Biochemist: The target is a glutaredoxin family protein from Actinomycetota: MASRVVFYTKPGCHLCDDARGLLDAWAVPYEVVESDPRYELRVPVVELDGAVIAEAPIDERALARELGVRRRNSV

The starting antibody Fv, numbered sequentially along each chain, is: VH: EVQLVQSGAEVKKPGESLKISCKGSGYTFTQNLIGWVRQMPGKGLEWMGVILPLSNFTRYSPSFQGQVTISADKSISTAYLQWSSLKASDTAMYYCARVYREITPDEIDFYMDVWGKGTTVTVSS VL: QSVLTQPPSASGTPGQRVTISCSGSSSNIGDNDVYWYQQLPGTAPKLFIYRNNERPSGVPDRFSGSKSGTSASLAISGLRSEDEADYYCAADEGLPLKWVFGTGTKVTVL

Computed backbone of the complex, before any changes:
């Protein structure tokens, strides 16, 4: 099954716009949800399969790892 | 054939503005990123930043944040590196490179696989 | 900005094996992939090694990369005069789309 990434944003959120651009640059497919009342004060928020894996302020290194972007090779 | 064609050499004075270009061909320009690399005379390579032309998303090296502007015009498959006010210390070779996005089910990897020939910028009084 | 440390020079005679070290940290080489670039005199860099030890099409198999801990190495076996160039390592600096380059090594063929 493909992983389900959901990106939560709101109008006028510059941090959200930057985080969205990062997901685009990483070629991560995601759904967009605007103005979710649960996250209004926390956006940008990223969920993976229903679990919040990142929120403001975004730790980009941790987010890349959770999404499988540029992972360290294991032996 | 994937190619990056960079604009010609520039001779400038301190305080002048400059915008140099990097035109991509032979691939889908908007689907990969363009990186910029500086090489000062007799020195090594320095990563400056990247852009995704599809969205104009950018990331800069901390050493270059606020010092240059990276931009793109996807309608003509061209990326740009721009200074508002050149300094003598900006004298260098500037390369653009395609950042290839290698996508697998488990990971996404990025590497600079095709390079332009460089643009020499000379800034002197 | 961080930098990866390389010896400033290395040399060998034709047919010899030359190795170039690249020293970094856990946040770059330790946790991330290493890349190697060849820069012939007066030309743009060319990707020779990616993902620590993989070669793009057209790069001879006498070029090999390895990494251990926070260090990486490029080996050139069967050294040829056309290998005389500057060689740079590079690694991700803890974040995709952010690289740090090595100081460069000039390889001389005697």
């Amino acid at each position: 099954m493909a992983s389900r990434v959901v990106f939560y944003t709101k109008p006028g959120c510059h941090l959200c716009d930057d985080a969205r651009g990062l997901l685009d640059a990483w070629a991560v497919p995601y759904e967009v949800v605007e103005s979710d009342p649960r996250y209004e004060l926390r956006v940008p928020v990223v969920e993976l399969d229903g679990a919040v894996i990142a929120e403001a302020p975004i730790d980009e290194r941790a987010l890349a790892r959770e999404l499988g972007v540029r992972r360290r090779n294991s032996v | 054939e994937v190619q990056l064609v960079q604009s010609g050499a520039e001779v400038k004075k301190p305080g002048e503005s400059l915008k140099i270009s990097c035109k991509g061909s032979g691939y889908t320009f908007t689907q990969n990123l363009i990186g910029w690399v500086r090489q000062m005379p007799g020195k090594g390579l320095e990563w400056m930043g990247v852009i995704l032309p599809l969205s104009n998303f950018t990331r800069y090296s901390p050493s270059f944040q606020g010092q240059v502007t990276i931009s793109a015009d996807k309608s003509i498959s061209t990326a740009y590196l721009q200074w508002s006010s050149l300094k003598a210390s900006d004298t260098a070779m500037y390369y653009c490179a395609r950042v290839y996005r290698e996508i697998t089910p488990d990971e996404i990897d990025f590497y600079m696989d095709v390079w332009g020939k460089g643009t020499t910028v000379t800034v002197s009084s | 900005q961080s930098v990866l440390t390389q010896p400033p020079s290395a040399s060998g005679t034709p047919g010899q094996r030359v190795t170039i070290s690249c020293s970094g940290s856990s946040s770059n080489i330790g946790d991330n992939d290493v890349y190697w670039y060849q820069q012939l005199p007066g030309t743009a860099p060319k990707l020779f090694i990616y993902r620590n030890n993989e070669r793009p099409s057209g790069v001879p198999d006498r070029f090999s990369g390895s990494k251990s801990g926070t260090s990486a190495s490029l080996a050139i076996s069967g050294l040829r005069s056309e290998d005389e160039a500057d060689y740079y390592c590079a690694a991700d600096e803890g974040l995709p789309l952010k690289w740090v380059f090595g100081t460069g090594t000039k390889v001389t063929v005697l």

Structural biologist: Every complex we discuss is a computed model, so the binding outcomes are predictions, not measurements.

Biochemist: What happens with heavy L52F and L54P, both in CDR-H2?

Structural biologist: Predicted affinity rises, and this candidate becomes the baseline. Phe52 lies against target Asp24 and Ala25, as leucine does, while position 54 makes no lasting contact either way. The broader ring may cover that patch better, but this comparison cannot separate the mutations.

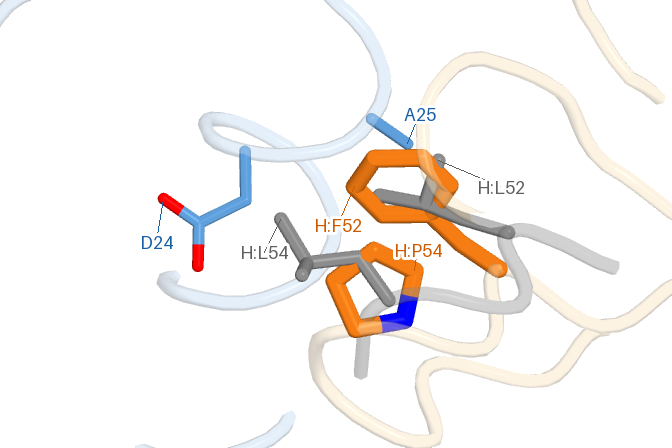
Heavy L52F and L54P with target Asp24 and Ala25, showing old side chains in gray, new ones in orange and target residues in blue. Only one of the repeated predictions is pictured each time, with dashes for its possible hydrogen bonds; only those that persist from model to model count as bonds in the text.

Biochemist: And heavy L33E, F57L and E107G?

Structural biologist: The modelled interaction gets much weaker, with no reliable placement of the antibody. In the baseline, Leu33 grazes target Ala25, Phe57 covers target Gly21, Leu22 and Ala25, and Glu107 forms a salt bridge with target Arg71. Lost packing and lost charge pairing could both contribute.

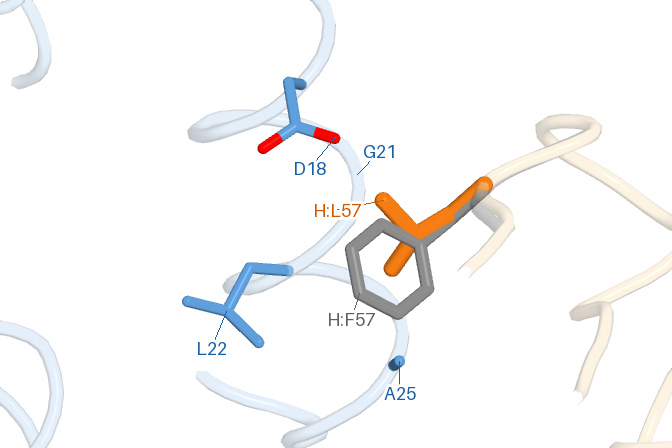
Heavy F57L, overlaid on the baseline pose, with target Asp18, Gly21, Leu22 and Ala25.

Biochemist: What about heavy L33A and F52L with light L95F?

Structural biologist: That comes out behind in the prediction. Light residue 95, in CDR-L3, trades target Glu60 and Arg61 for Trp26, Ala64 and Arg70. On the heavy chain, residue 33 loses its faint contact, residue 52 leaves target Asp24, and Arg59 loses its salt bridge to target Asp18. No single mutation can take the blame.

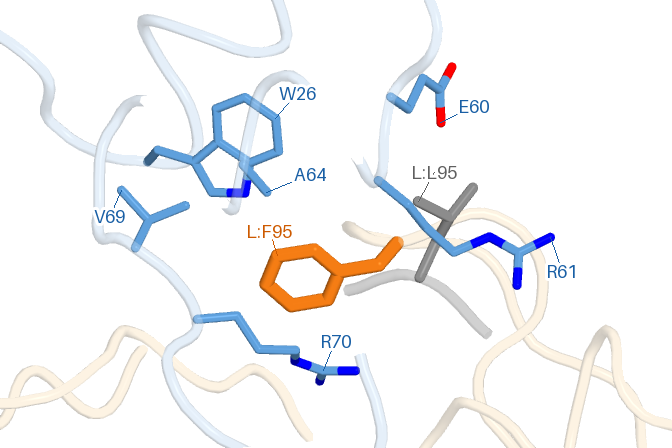
Light L95F with target Trp26, Glu60, Arg61, Ala64 and Arg70.

Biochemist: How does heavy R101Q fare with light D33F?

Structural biologist: Predicted affinity falls sharply, and no convincing complex emerges. In the baseline, heavy Arg101 hydrogen-bonds to the backbone of target Asp24 and Ala25, which a shorter glutamine may not reach. The light mutation also removes a negative charge near target Arg71.

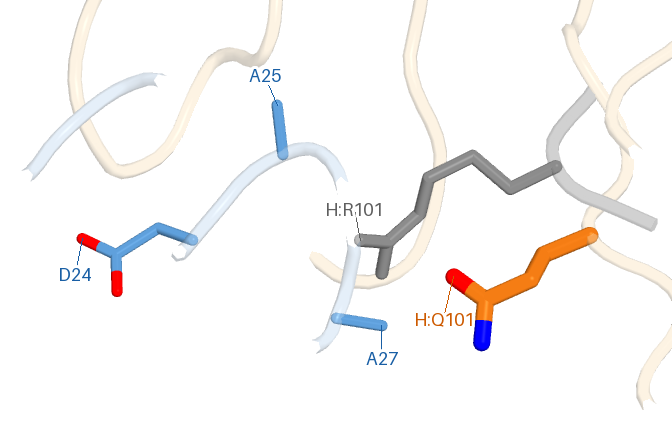
Heavy R101Q with target Asp24, Ala25 and Ala27.

Biochemist: And heavy L33F with light S27E?

Structural biologist: Predicted affinity is far lower, and the binding geometry is uncertain. Light Ser27 has no stable contact to lose, whereas heavy Leu33 just reaches target Ala25. A ring might crowd that spot, though its effect is not isolated.

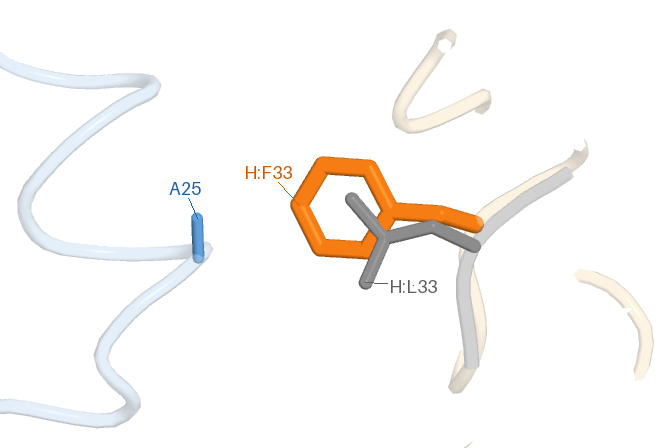
Heavy L33F with target Ala25.

Biochemist: What does light D31N do alone?

Structural biologist: It is predicted to be damaging. It removes a negative charge from CDR-L1, but neither side chain touches the target consistently, so the contacts do not explain the result.

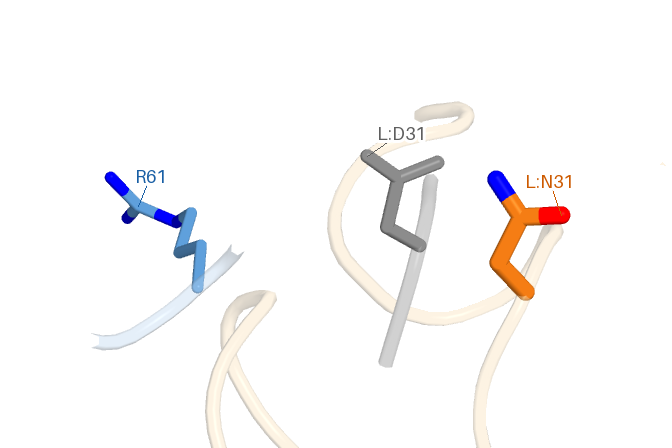
Light D31N with target Arg61.

Biochemist: What about light L95Y?

Structural biologist: The modelled interaction gets much stronger, making this the baseline. Tyrosine keeps leucine's contacts with target Glu60 and Arg61, adds Trp26, and hydrogen-bonds to Glu60. Nearby, light Pro96 gains a backbone hydrogen bond to target Trp26, and light Leu97 meets target Ala25. A ring with a hydroxyl seems suited to this partly aromatic, partly charged patch. The earlier phenylalanine lacks that hydroxyl, although its accompanying mutations blur the comparison.

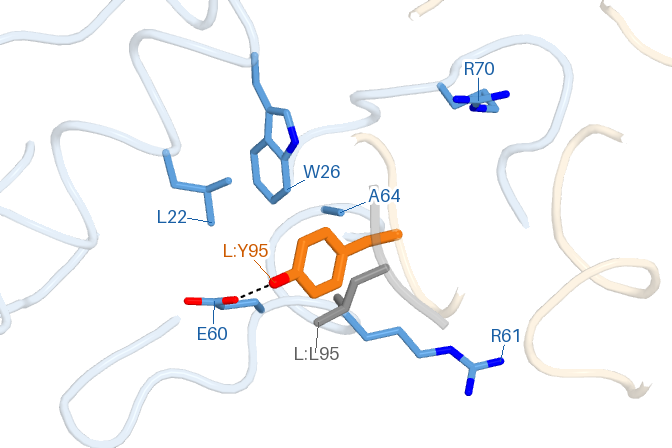
Light L95Y with target Trp26, Glu60, Arg61 and their neighbours.

Biochemist: And heavy I103S, in CDR-H3?

Structural biologist: Predicted affinity falls. Isoleucine rests against target Ala27, and the small, polar serine gives up that hydrophobic contact. The salt bridge between light Asp33 and target Arg70 also disappears, which may add to the cost.

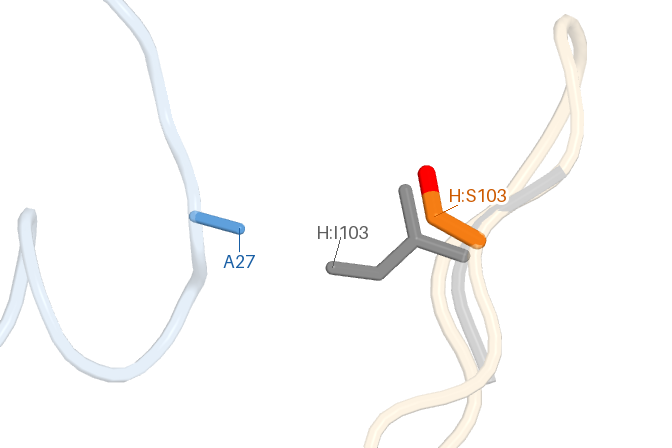
Heavy I103S with target Ala27.

Biochemist: How do heavy L33M and I108M fare?

Structural biologist: They come out behind in the prediction. Residue 33 still only brushes target Ala25. Residue 108 exchanges glancing contacts with target Trp26, Val69 and Arg70 for firmer contact with Val69 alone. Those changes offer no clear explanation.

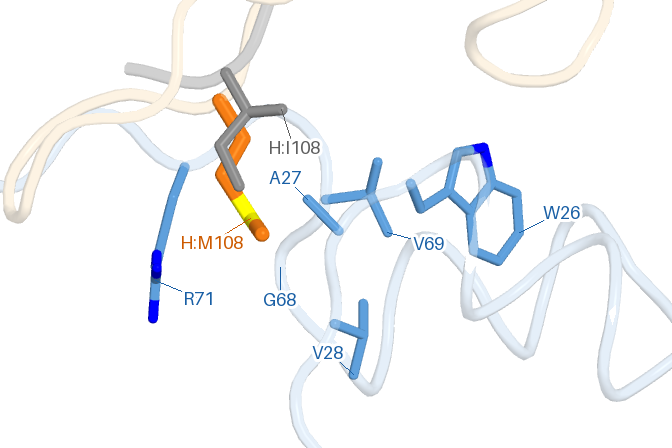
Heavy I108M with target Trp26, Ala27, Val69 and Arg71.

Biochemist: What if heavy F52L restores the original leucine by itself?

Structural biologist: The modelled interaction gets weaker. Leucine still meets target Asp24 and Ala25, but the antibody shifts. Despite some new contacts, heavy Ile103 leaves target Ala27, light Asp92 loses its salt bridge to target Arg70, and light Tyr95 loses its hydrogen bond to target Glu60. Phenylalanine may steady this particular arrangement.

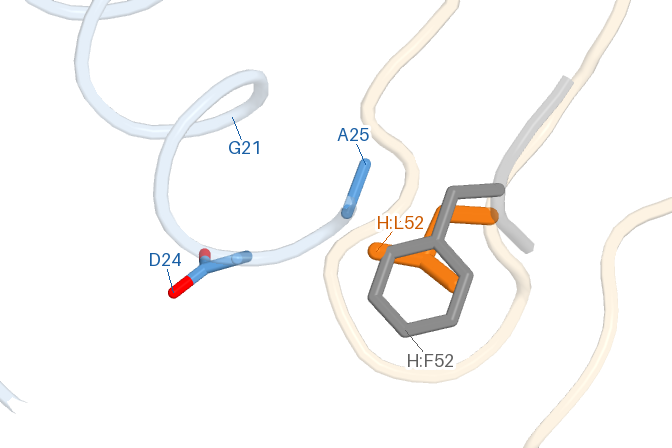
Heavy F52L with target Gly21, Asp24 and Ala25.

Biochemist: And heavy T58A?

Structural biologist: It is predicted to be tolerated, without real gain, so the baseline stands. Neither residue engages the target steadily, which fits that outcome.

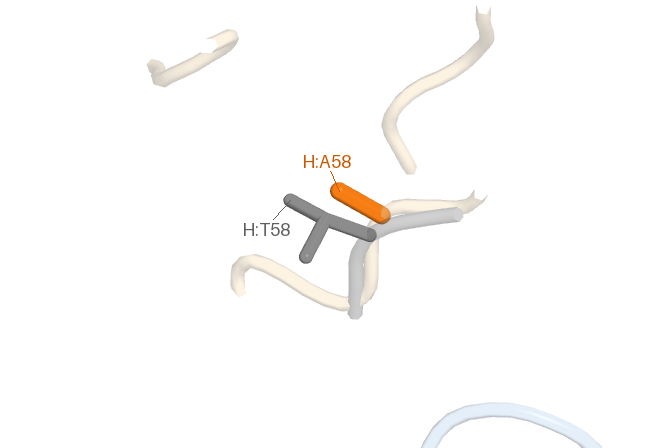
Heavy T58A, with no target residue close enough to draw.

Biochemist: What about heavy F52L with light P96T?

Structural biologist: Predicted affinity is about level, and the baseline stays. Heavy residue 52 keeps its partners. Light residue 96 gives up target Trp26, Val69 and Arg70 for Glu60, which light Tyr95 releases. Meanwhile, heavy Ile108 gains a backbone hydrogen bond with target Val69. Since F52L alone is unfavorable, threonine appears to compensate.

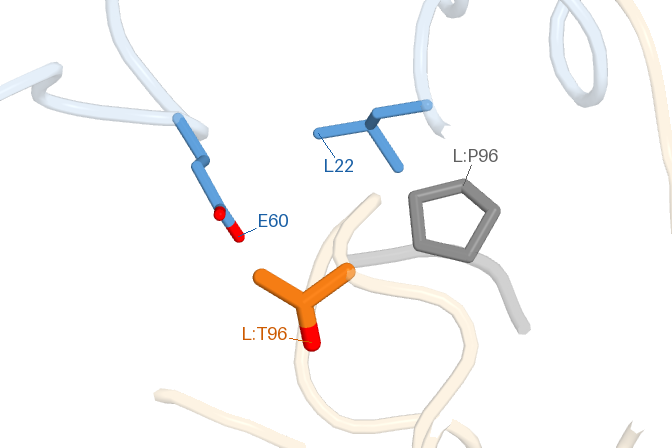
Light P96T, with the baseline overlaid on the candidate's pose, beside target Leu22 and Glu60.

Biochemist: And heavy F57L with light Y35I and R51G?

Structural biologist: The prediction is essentially a tie, so none is kept. Heavy Leu57 holds target Gly21 and Leu22 but not Ala25, and target Arg70 loses its bonds to light residues 33 and 35. Removing light Arg51 may offset this by easing repulsion from target Arg72.

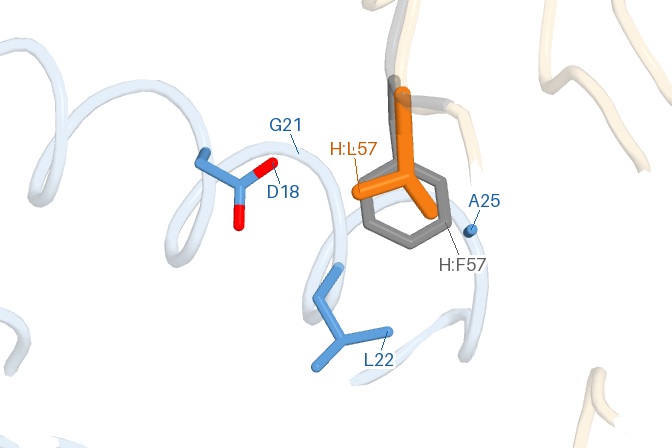
Heavy F57L with target Asp18, Gly21, Leu22 and Ala25.

Biochemist: How about heavy L33V and R101T?

Structural biologist: The pair is predicted to be severely damaging, leaving no trustworthy binding arrangement. Threonine is probably too short to copy arginine's hydrogen bonds to the backbone of target Asp24 and Ala25, but valine, replacing a leucine that skims Ala25, could also matter.

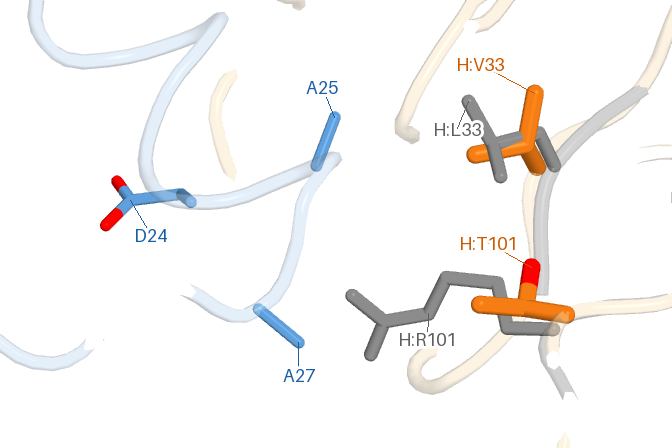
Heavy R101T and L33V, overlaid on the baseline pose, with target Asp24, Ala25 and Ala27.

Biochemist: And heavy F52L and E107D with light P96L?

Structural biologist: Predicted affinity is higher, and this becomes the baseline. Where heavy Glu107 pairs only with target Arg72, Asp107 forms salt bridges with Arg70 and Arg72 and hydrogen-bonds to the Arg71 backbone. Light residue 96 moves from target Trp26, Val69 and Arg70 to Glu60 and Arg61, while heavy residue 52 keeps its partners.

The antibody shifts, and the backbones of heavy Thr104 and Asp106 bond to target Arg71. In exchange, heavy Phe57, Arg101 and Ile103 release target Ala25, Asp24 and Ala27, respectively. The shorter acid may draw CDR-H3 toward the arginines, but the credit belongs to the combination.

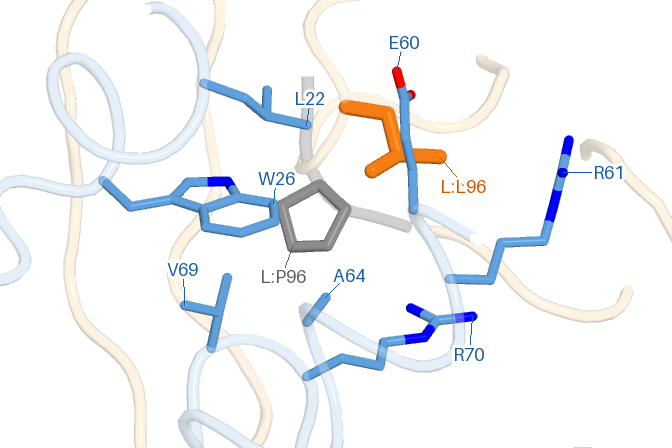
Light P96L with target Trp26, Glu60, Arg61, Val69 and Arg70.

Biochemist: Which candidate is best overall?

Structural biologist: That one, with predicted affinity far higher than at the start. It carries heavy L54P and E107D plus light L95Y and P96L, with heavy position 52 back to leucine: VH: EVQLVQSGAEVKKPGESLKISCKGSGYTFTQNLIGWVRQMPGKGLEWMGVILPPSNFTRYSPSFQGQVTISADKSISTAYLQWSSLKASDTAMYYCARVYREITPDDIDFYMDVWGKGTTVTVSS VL: QSVLTQPPSASGTPGQRVTISCSGSSSNIGDNDVYWYQQLPGTAPKLFIYRNNERPSGVPDRFSGSKSGTSASLAISGLRSEDEADYYCAADEGYLLKWVFGTGTKVTVL

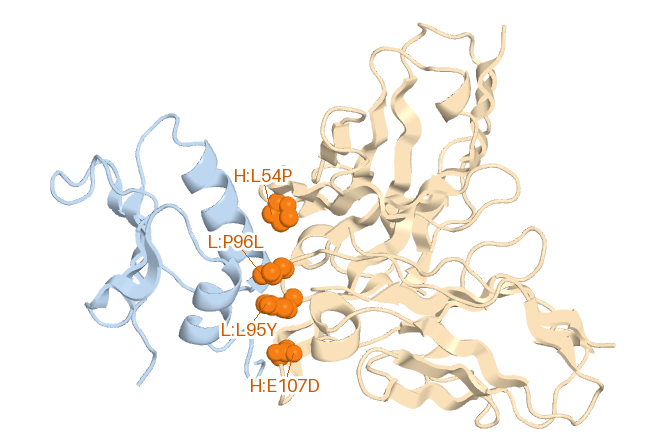
The final complex, with the target pale blue, the antibody pale orange and side chains that differ from the start as orange spheres.

Biochemist: So what does this target want from a binder?

Structural biologist: The predictions favor hydrophobic cover for the target helix spanning Asp18 to Trp26, supplied by heavy Leu52, Phe57 and Phe110, with heavy Arg59 pairing with target Asp18 and Glu60. Target Arg70 to Arg72 suit backbone hydrogen bonds from CDR-H3 and acids such as heavy Asp107 and light Asp33. Tyrosine at light 95 is the clearest single gain, while the choice of phenylalanine or leucine at heavy 52 depends on context.

They disfavor light D31N and heavy I103S, at least before the final shift. Replacing heavy Leu33 or Arg101 also looks risky: every such candidate falls behind in the prediction, though neither position is ever mutated alone.